# Mutational analysis of a minibinder against a fructose transporter subunit

The starting design was an 81-residue minibinder directed at subunit IIA of a fructose-specific PTS transporter from Acholeplasma. All structures and binding outcomes described here were computed rather than measured.

Target sequence: MKLLQLEHIEFDVTVENKDALFTYLANKLYDLNRVTGANEIKEALLKREKDISTGVGDGIGIPHTKDSSVLFPTVLYLRLKEVVPYEALDGISVKDVFCIVMPTSYNKEHLVILSKIAQALLDETKAKLIRTEENKEVVFEALKKEIMSVWN

Starting binder sequence: MKLENPEELTMEELEEFVKELEKLAKERAERFRKELGEEEAEEKIFDVPLLIDFSGKRIAQIAGFRVEYNYETFTFKVFKN

Backbone model:
Amino acid sequence: MKLLQLEHIEFDVTVENKDALFTYLANKLYDLNRVTGANEIKEALLKREKDISTGVGDGIGIPHTKDSSVLFPTVLYLRLKEVVPYEALDGISVKDVFCIVMPTSYNKEHLVILSKIAQALLDETKAKLIRTEENKEVVFEALKKEIMSVWN
Amino acid sequence: MKLENPEELTMEELEEFVKELEKLAKERAERFRKELGEEEAEEKIFDVPLLIDFSGKRIAQIAGFRVEYNYETFTFKVFKN
Repeated sequence: MKLLQLEHIEFDVTVENKDALFTYLANKLYDLNRVTGANEIKEALLKREKDISTGVGDGIGIPHTKDSSVLFPTVLYLRLKEVVPYEALDGISVKDVFCIVMPTSYNKEHLVILSKIAQALLDETKAKLIRTEENKEVVFEALKKEIMSVWN
Repeated sequence: MKLENPEELTMEELEEFVKELEKLAKERAERFRKELGEEEAEEKIFDVPLLIDFSGKRIAQIAGFRVEYNYETFTFKVFKN
């Protein structure tokens, strides 16, 4: 199954708080048949988040984990309708969420994906396209170009 | 720390921000090395340096500065341009 698919991208997502966001992510992964259980992946994401926040600044969150509940490597991109408090490193609420989940059989591949997303978001032209383009398919192709090049 | 207007940061304020990021990464690495041993801890701390590097670089970029991150020492270098 592919790392990123069109249905992994959601715009105008409404969640009330950080816990509701992690519930949304877990349910989405479960509904897409990417994980064996929503509760398990939610707990894994929260366990990683308690370490050091994955809110990296400028409204960007990158929740990520490796867990035995993950069946297939998966990236989700959510554009939230309203910002969510996240205890991010810059103290600012999150609006863009790039979620990365990986089976435990993989070694460091999630870190390569994280690095590629970060590189794209530091390129102002690519970041503007990914974070503001209203055509979901255009955003999908832009993200695919950045992260699927290492997944070949 | 809360950076409501990152585009208005002075170089000194940016240096303060990245210094706090350095502290987070160093304290976490020290904690994991103490609890797990050096080899196992390095495997588990690997993602946080990437997040710290990105955060410092993105905030610096907005403020009009450049930074580099050293993954061996967990320190930033801020450029005075």

The binder's second helix formed most of the interface. Its L50, L51 and F54 lay against a largely nonpolar target surface that included V56, I60, L111, L114 and L122. On either side, binder D47 and R58 formed salt bridges with target R48 and D58, respectively. The first helix and N-terminal loop reached target D51 and the loop from L89 to I92.

## 1. F46E

F46E was tried, and predicted binding to the target rose. Binder F46 had rested against target K108 and L111. The glutamate gave up the leucine contact but formed a salt bridge with K108, suggesting that charge pairing suited this spot better than an aromatic ring. The mutation was carried forward.

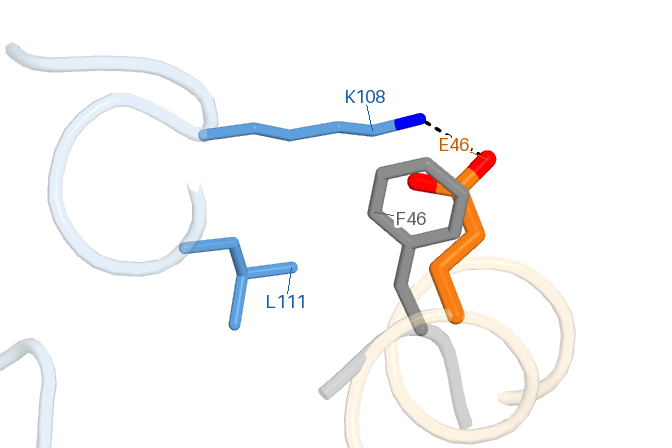
F46E beside target K108 and L111, with the old side chain in gray, the new one in orange and target residues in blue. Here and below, any dashes link polar atoms that lie close in one sampled model; a bond that most other predictions lack is treated as absent in the text.

## 2. R28K

When R28K was introduced, predicted affinity fell sharply. The lysine retained the arginine's hydrogen bond to the backbone of target D51, but the binder shifted: its L3 lost target D90, and its F17 lost L89 and D90. The local contacts did not explain the shift.

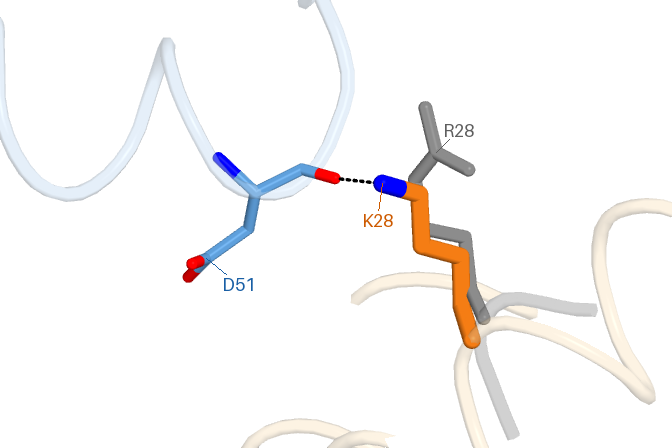
R28K beside target D51.

## 3. E16R, D47E and I62V

Predicted affinity for the E16R, D47E and I62V variant went down steeply. Binder position 16 had no stable contact either way. E47 preserved the salt bridge to target R48 and hydrogen bond to H64, whereas the shorter V62 no longer reached target D58. Binder F17 and L51 also lost target L89 and T54, respectively. No single mutation could be blamed.

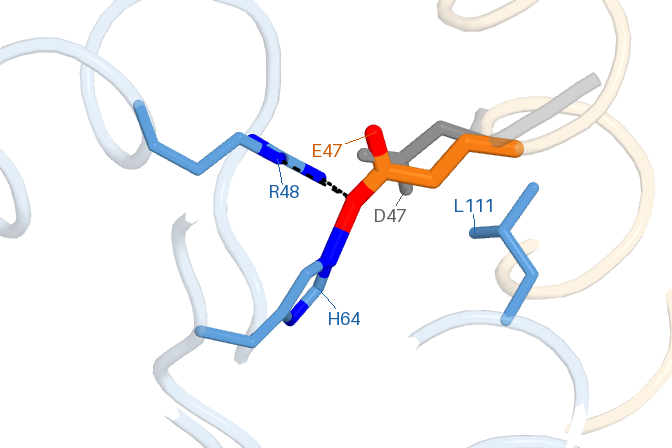
D47E with target R48, H64 and L111.

## 4. K2L, D47S and V48A

The consequence of K2L, D47S and V48A was much worse predicted binding, with no reliable placement of the binder. Its K2 had touched target G91, D47 had paired with R48, and V48 had met target I52. Losing the charge at 47 and nonpolar bulk at 48 may both have contributed.

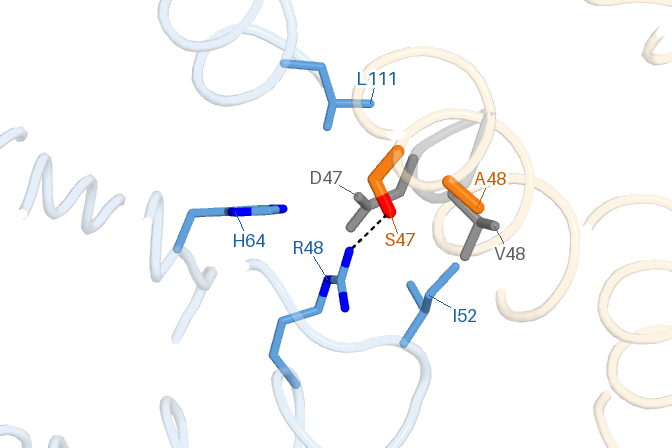
D47S and V48A with target R48, I52, H64 and L111.

## 5. M1Q, R31N and K44H

M1Q, R31N and K44H were tried together; modelled binding dropped greatly, and the binder's position became uncertain. Its M1 had shared a backbone hydrogen bond with target G91, and R31 had only grazed K50 and D51. Binder K44 had formed a salt bridge with target D51, which a mostly uncharged histidine would probably not sustain.

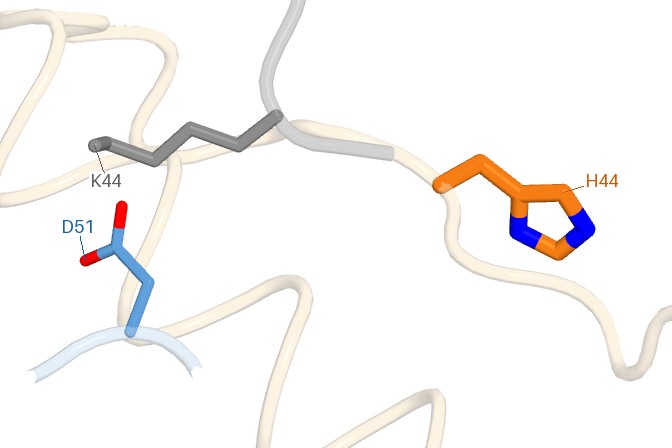
K44H beside target D51, with the variant laid onto the earlier design's pose.

## 6. F32Y

With F32Y in the binder, predicted affinity fell considerably. The ring stayed against target D51 and gained a hydrogen bond to it, while binder R28, E46 and R58 picked up contacts. However, binder L3 and F17 lost target D90 and L89, and binder E43 lost its salt bridge to K66. Accommodating the hydroxyl may have cost more elsewhere than it returned locally.

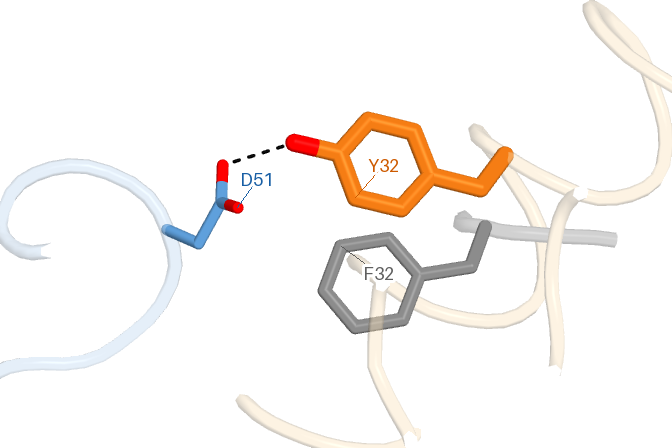
F32Y beside target D51.

## 7. R28A, D47E and I59T

Predicted affinity for the R28A, D47E and I59T variant went far down, and no dependable complex emerged. Alanine could not provide R28's side-chain hydrogen bond to target D51, glutamate lengthened the acid facing target R48, and threonine replaced a residue that had only brushed target D58 and D90. Their effects could not be separated.

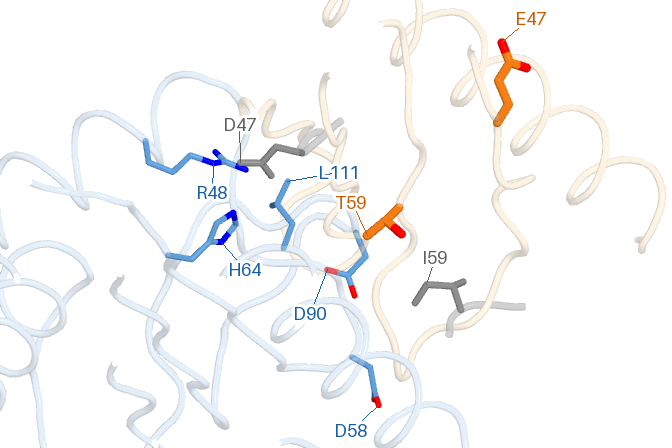
D47E and I59T with target R48, D58, H64, D90 and L111, the variant laid onto the earlier design's pose.

## 8. F54A

For F54A, predicted binding worsened severely, and the binder could not be placed with confidence. Its F54 had nestled among target V56, I60, I62, A118, L121 and L122. A methyl group presumably left this hydrophobic pocket unfilled.

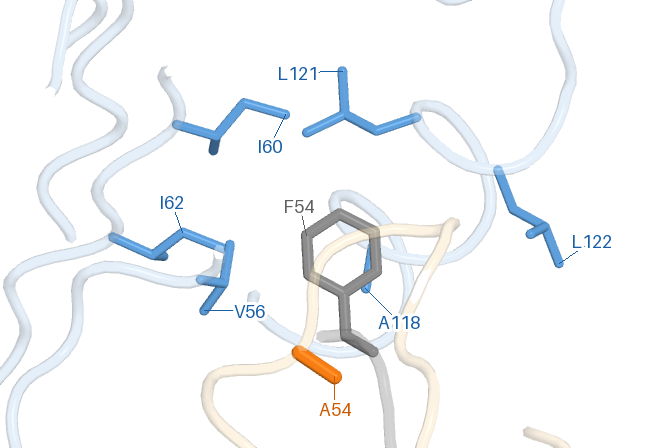
F54A among target V56, I60, I62, A118, L121 and L122.

## 9. L51F

L51F was tried, and modelled binding dropped sharply, leaving no trustworthy arrangement of the complex. Binder L51 had fitted between target T54, V56, H64 and L114. Phenylalanine is also hydrophobic, so its larger, flatter shape was the likelier difficulty.

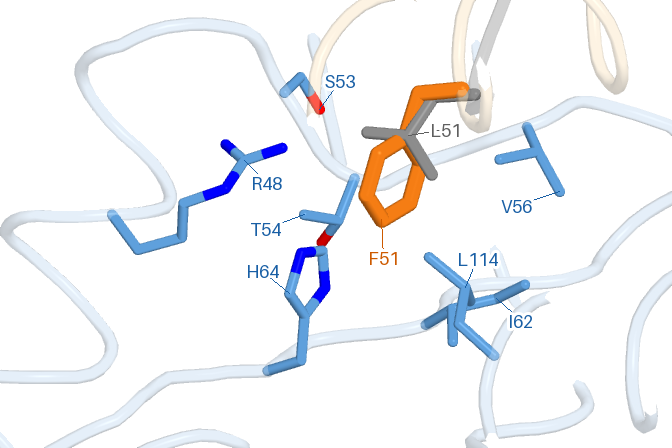
L51F with target R48, S53, T54, V56, I62, H64 and L114.

## 10. F17Y, P49N and I62L

When F17Y, P49N and I62L were introduced, predicted affinity rose. Binder Y17 stayed against target L89 and D90 and added a hydrogen bond to the D90 backbone. L62 kept the contact with target D58, and position 49 still had no persistent partner, although removing proline may have eased the second helix. Binder E4 gained target I92 and E43 gained K108, while E46 traded close packing with K108 for L111 but kept its salt bridge. All three mutations were carried forward, with none individually credited.

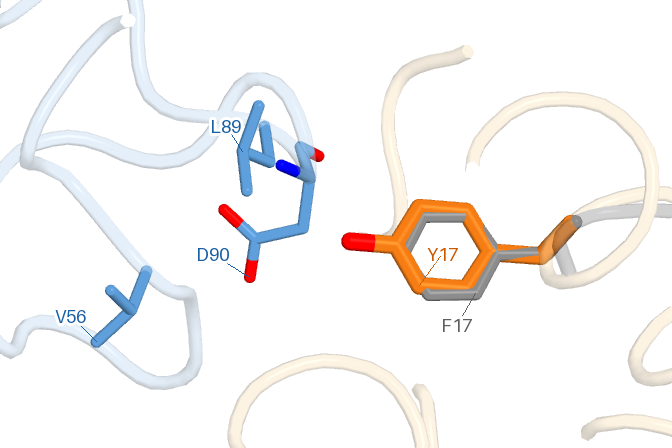
F17Y with target V56, L89 and D90.

## 11. F74Y

Predicted affinity for the F74Y variant stayed about the same. Neither ring, on the binder's second strand, made lasting contact with the target. The mutation was not retained.

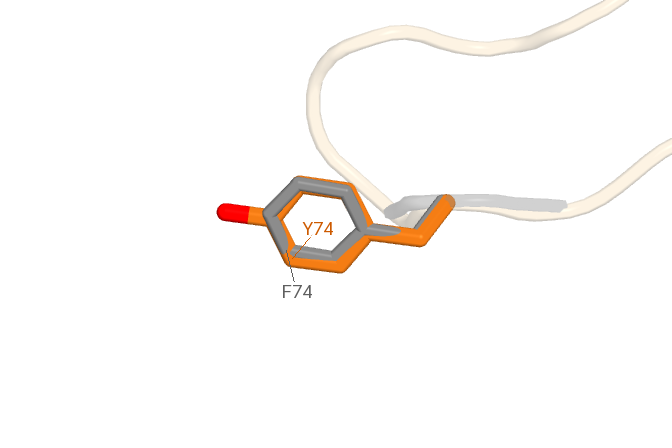
F74Y, with no target residue close enough to be drawn.

## 12. Y17F

Under the reversion Y17F, predicted binding held. The ring still met target L89 and D90 without the hydrogen bond. This suggested that the hydroxyl contributed little, and that variant 10 owed more to P49N, I62L or both. The best design so far kept Y17.

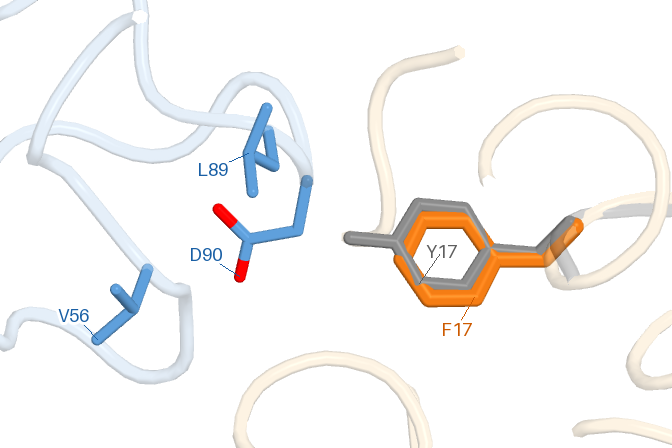
Y17F with target V56, L89 and D90.

## 13. M1P, L50F and L51F

M1P, L50F and L51F were tried, and modelled binding dropped. Binder position 1 remained marginal. F50 kept target L114 but exchanged L111 for S115 and A118, and F51 added target I62 to the leucine's partners. Among other rearrangements, binder F54 moved from target I60 to I62, and D47 lost L111. Phenylalanine could thus be accommodated at 51 in this background, but the bulkier pair apparently disturbed its neighbors' fit.

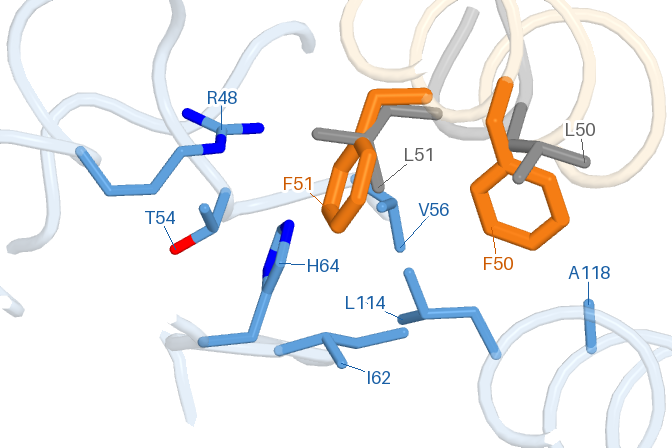
L50F and L51F with target R48, T54, V56, I62, H64, L114 and A118.

## 14. E46D, D47P and L51E

When E46D, D47P and L51E were introduced, predicted affinity fell steeply, and the binding mode was unresolved. Each was a plausible liability: aspartate shortened the reach toward target K108, proline removed the partner of target R48 and could strain the helix, and glutamate brought charge toward target V56 and L114.

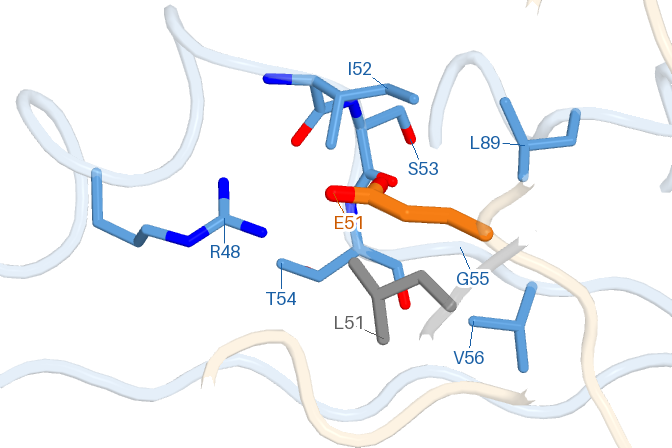
L51E with target R48, I52, S53, T54, G55, V56 and L89, the variant laid onto the earlier design's pose.

## 15. L24V

Predicted affinity for the L24V variant was essentially unchanged. The smaller side chain still reached target I52, although binder K2 lost target G91. The best design so far kept L24.

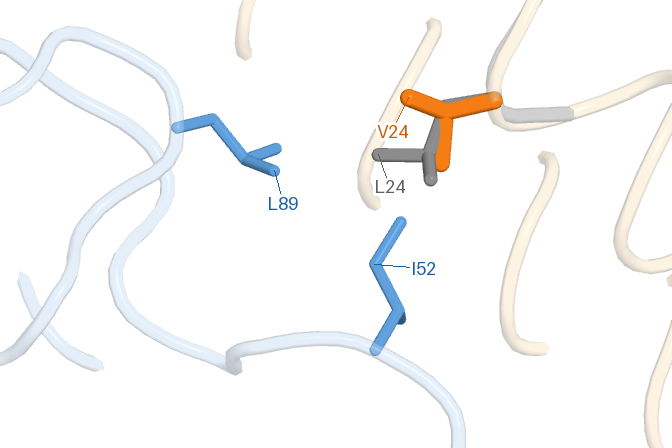
L24V with target I52 and L89.

## 16. E8N, Y17W and R28L

With E8N, Y17W and R28L, predicted binding held. Binder position 8 remained without a stable partner. W17 touched target D90 but lost L89 and the hydrogen bond. L28 exchanged the hydrogen bond to target D51 for contact with target I52, and binder K44 sat less closely against D51. Arginine was therefore dispensable here, perhaps because nonpolar contact compensated. These mutations were not retained.

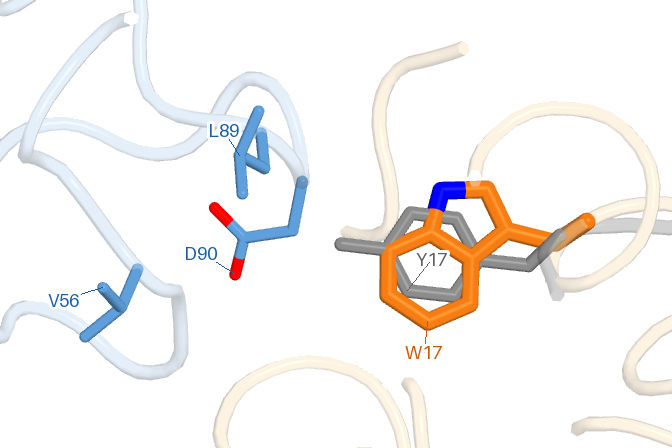
Y17W with target V56, L89 and D90.

## 17. Y17W, E43L and V48N

Y17W, E43L and V48N were tried; modelled binding dropped greatly, with no credible docked position. Since W17 had been tolerated in variant 16, the other mutations were likelier causes. L43 could not form the salt bridge to target K66, and N48 put a polar amide where valine had met target I52.

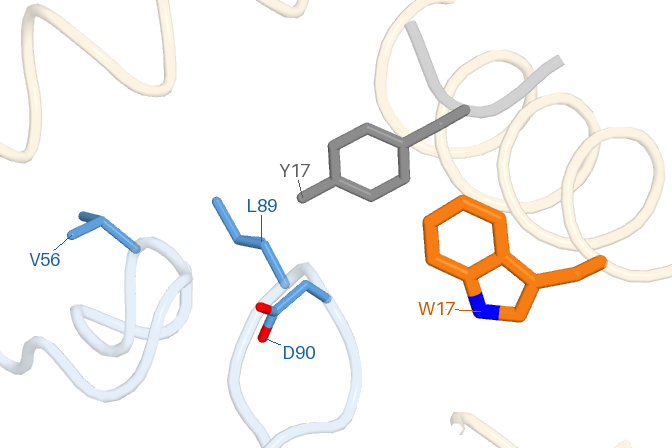
Y17W with target V56, L89 and D90, the variant laid onto the earlier design's pose.

## 18. L24I

When L24I was introduced, predicted affinity held. As with valine, contact with target I52 persisted while binder K2 lost target G91, suggesting little preference among these aliphatic shapes. The mutation was not retained.

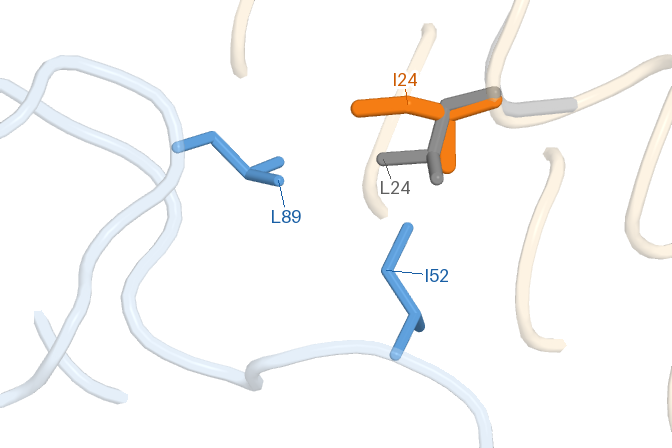
L24I with target I52 and L89.

## What the target favored

The best design overall was variant 10, carrying F17Y, F46E, P49N and I62L. Its interface was modelled with confidence, and its predicted binding was far better than that of the starting design.

Final binder sequence: MKLENPEELTMEELEEYVKELEKLAKERAERFRKELGEEEAEEKIEDVNLLIDFSGKRIAQLAGFRVEYNYETFTFKVFKN

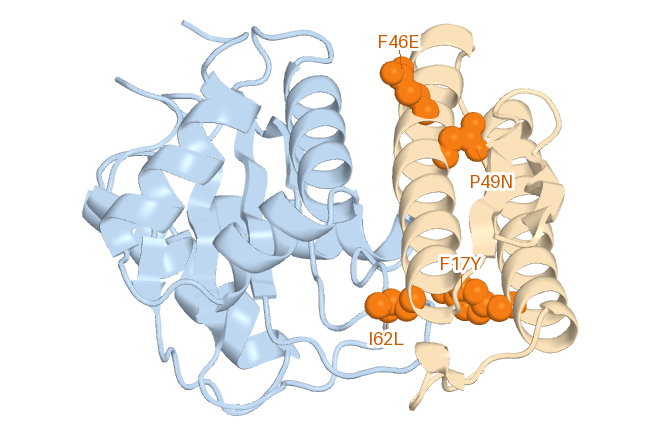
The final complex, with the target in pale blue, the binder in pale orange and side chains that differ from the start as orange spheres.

The predictions favored a closely fitted hydrophobic core on the binder's second helix: a large ring at 54 for the pocket around target V56, I60 and L122, and leucines at 50 and 51 against target L114. Around it, they favored complementary charges, most clearly binder E46 opposite target K108. Binder E43, K44 and D47 paired with target K66, D51 and R48, respectively, and V48 covered target I52, but these four were changed only in combinations, so their individual importance remained an inference.

The first helix was more permissive, accepting different aromatic rings at 17, near target D90, and different aliphatic residues at 24, beside target I52. The predictions argued against shrinking binder F54, making position 51 bulkier or charged, and disrupting the surrounding salt bridges. They also disfavored the seemingly conservative R28K and F32Y, both of which loosened the binder's modelled hold on target L89 and D90.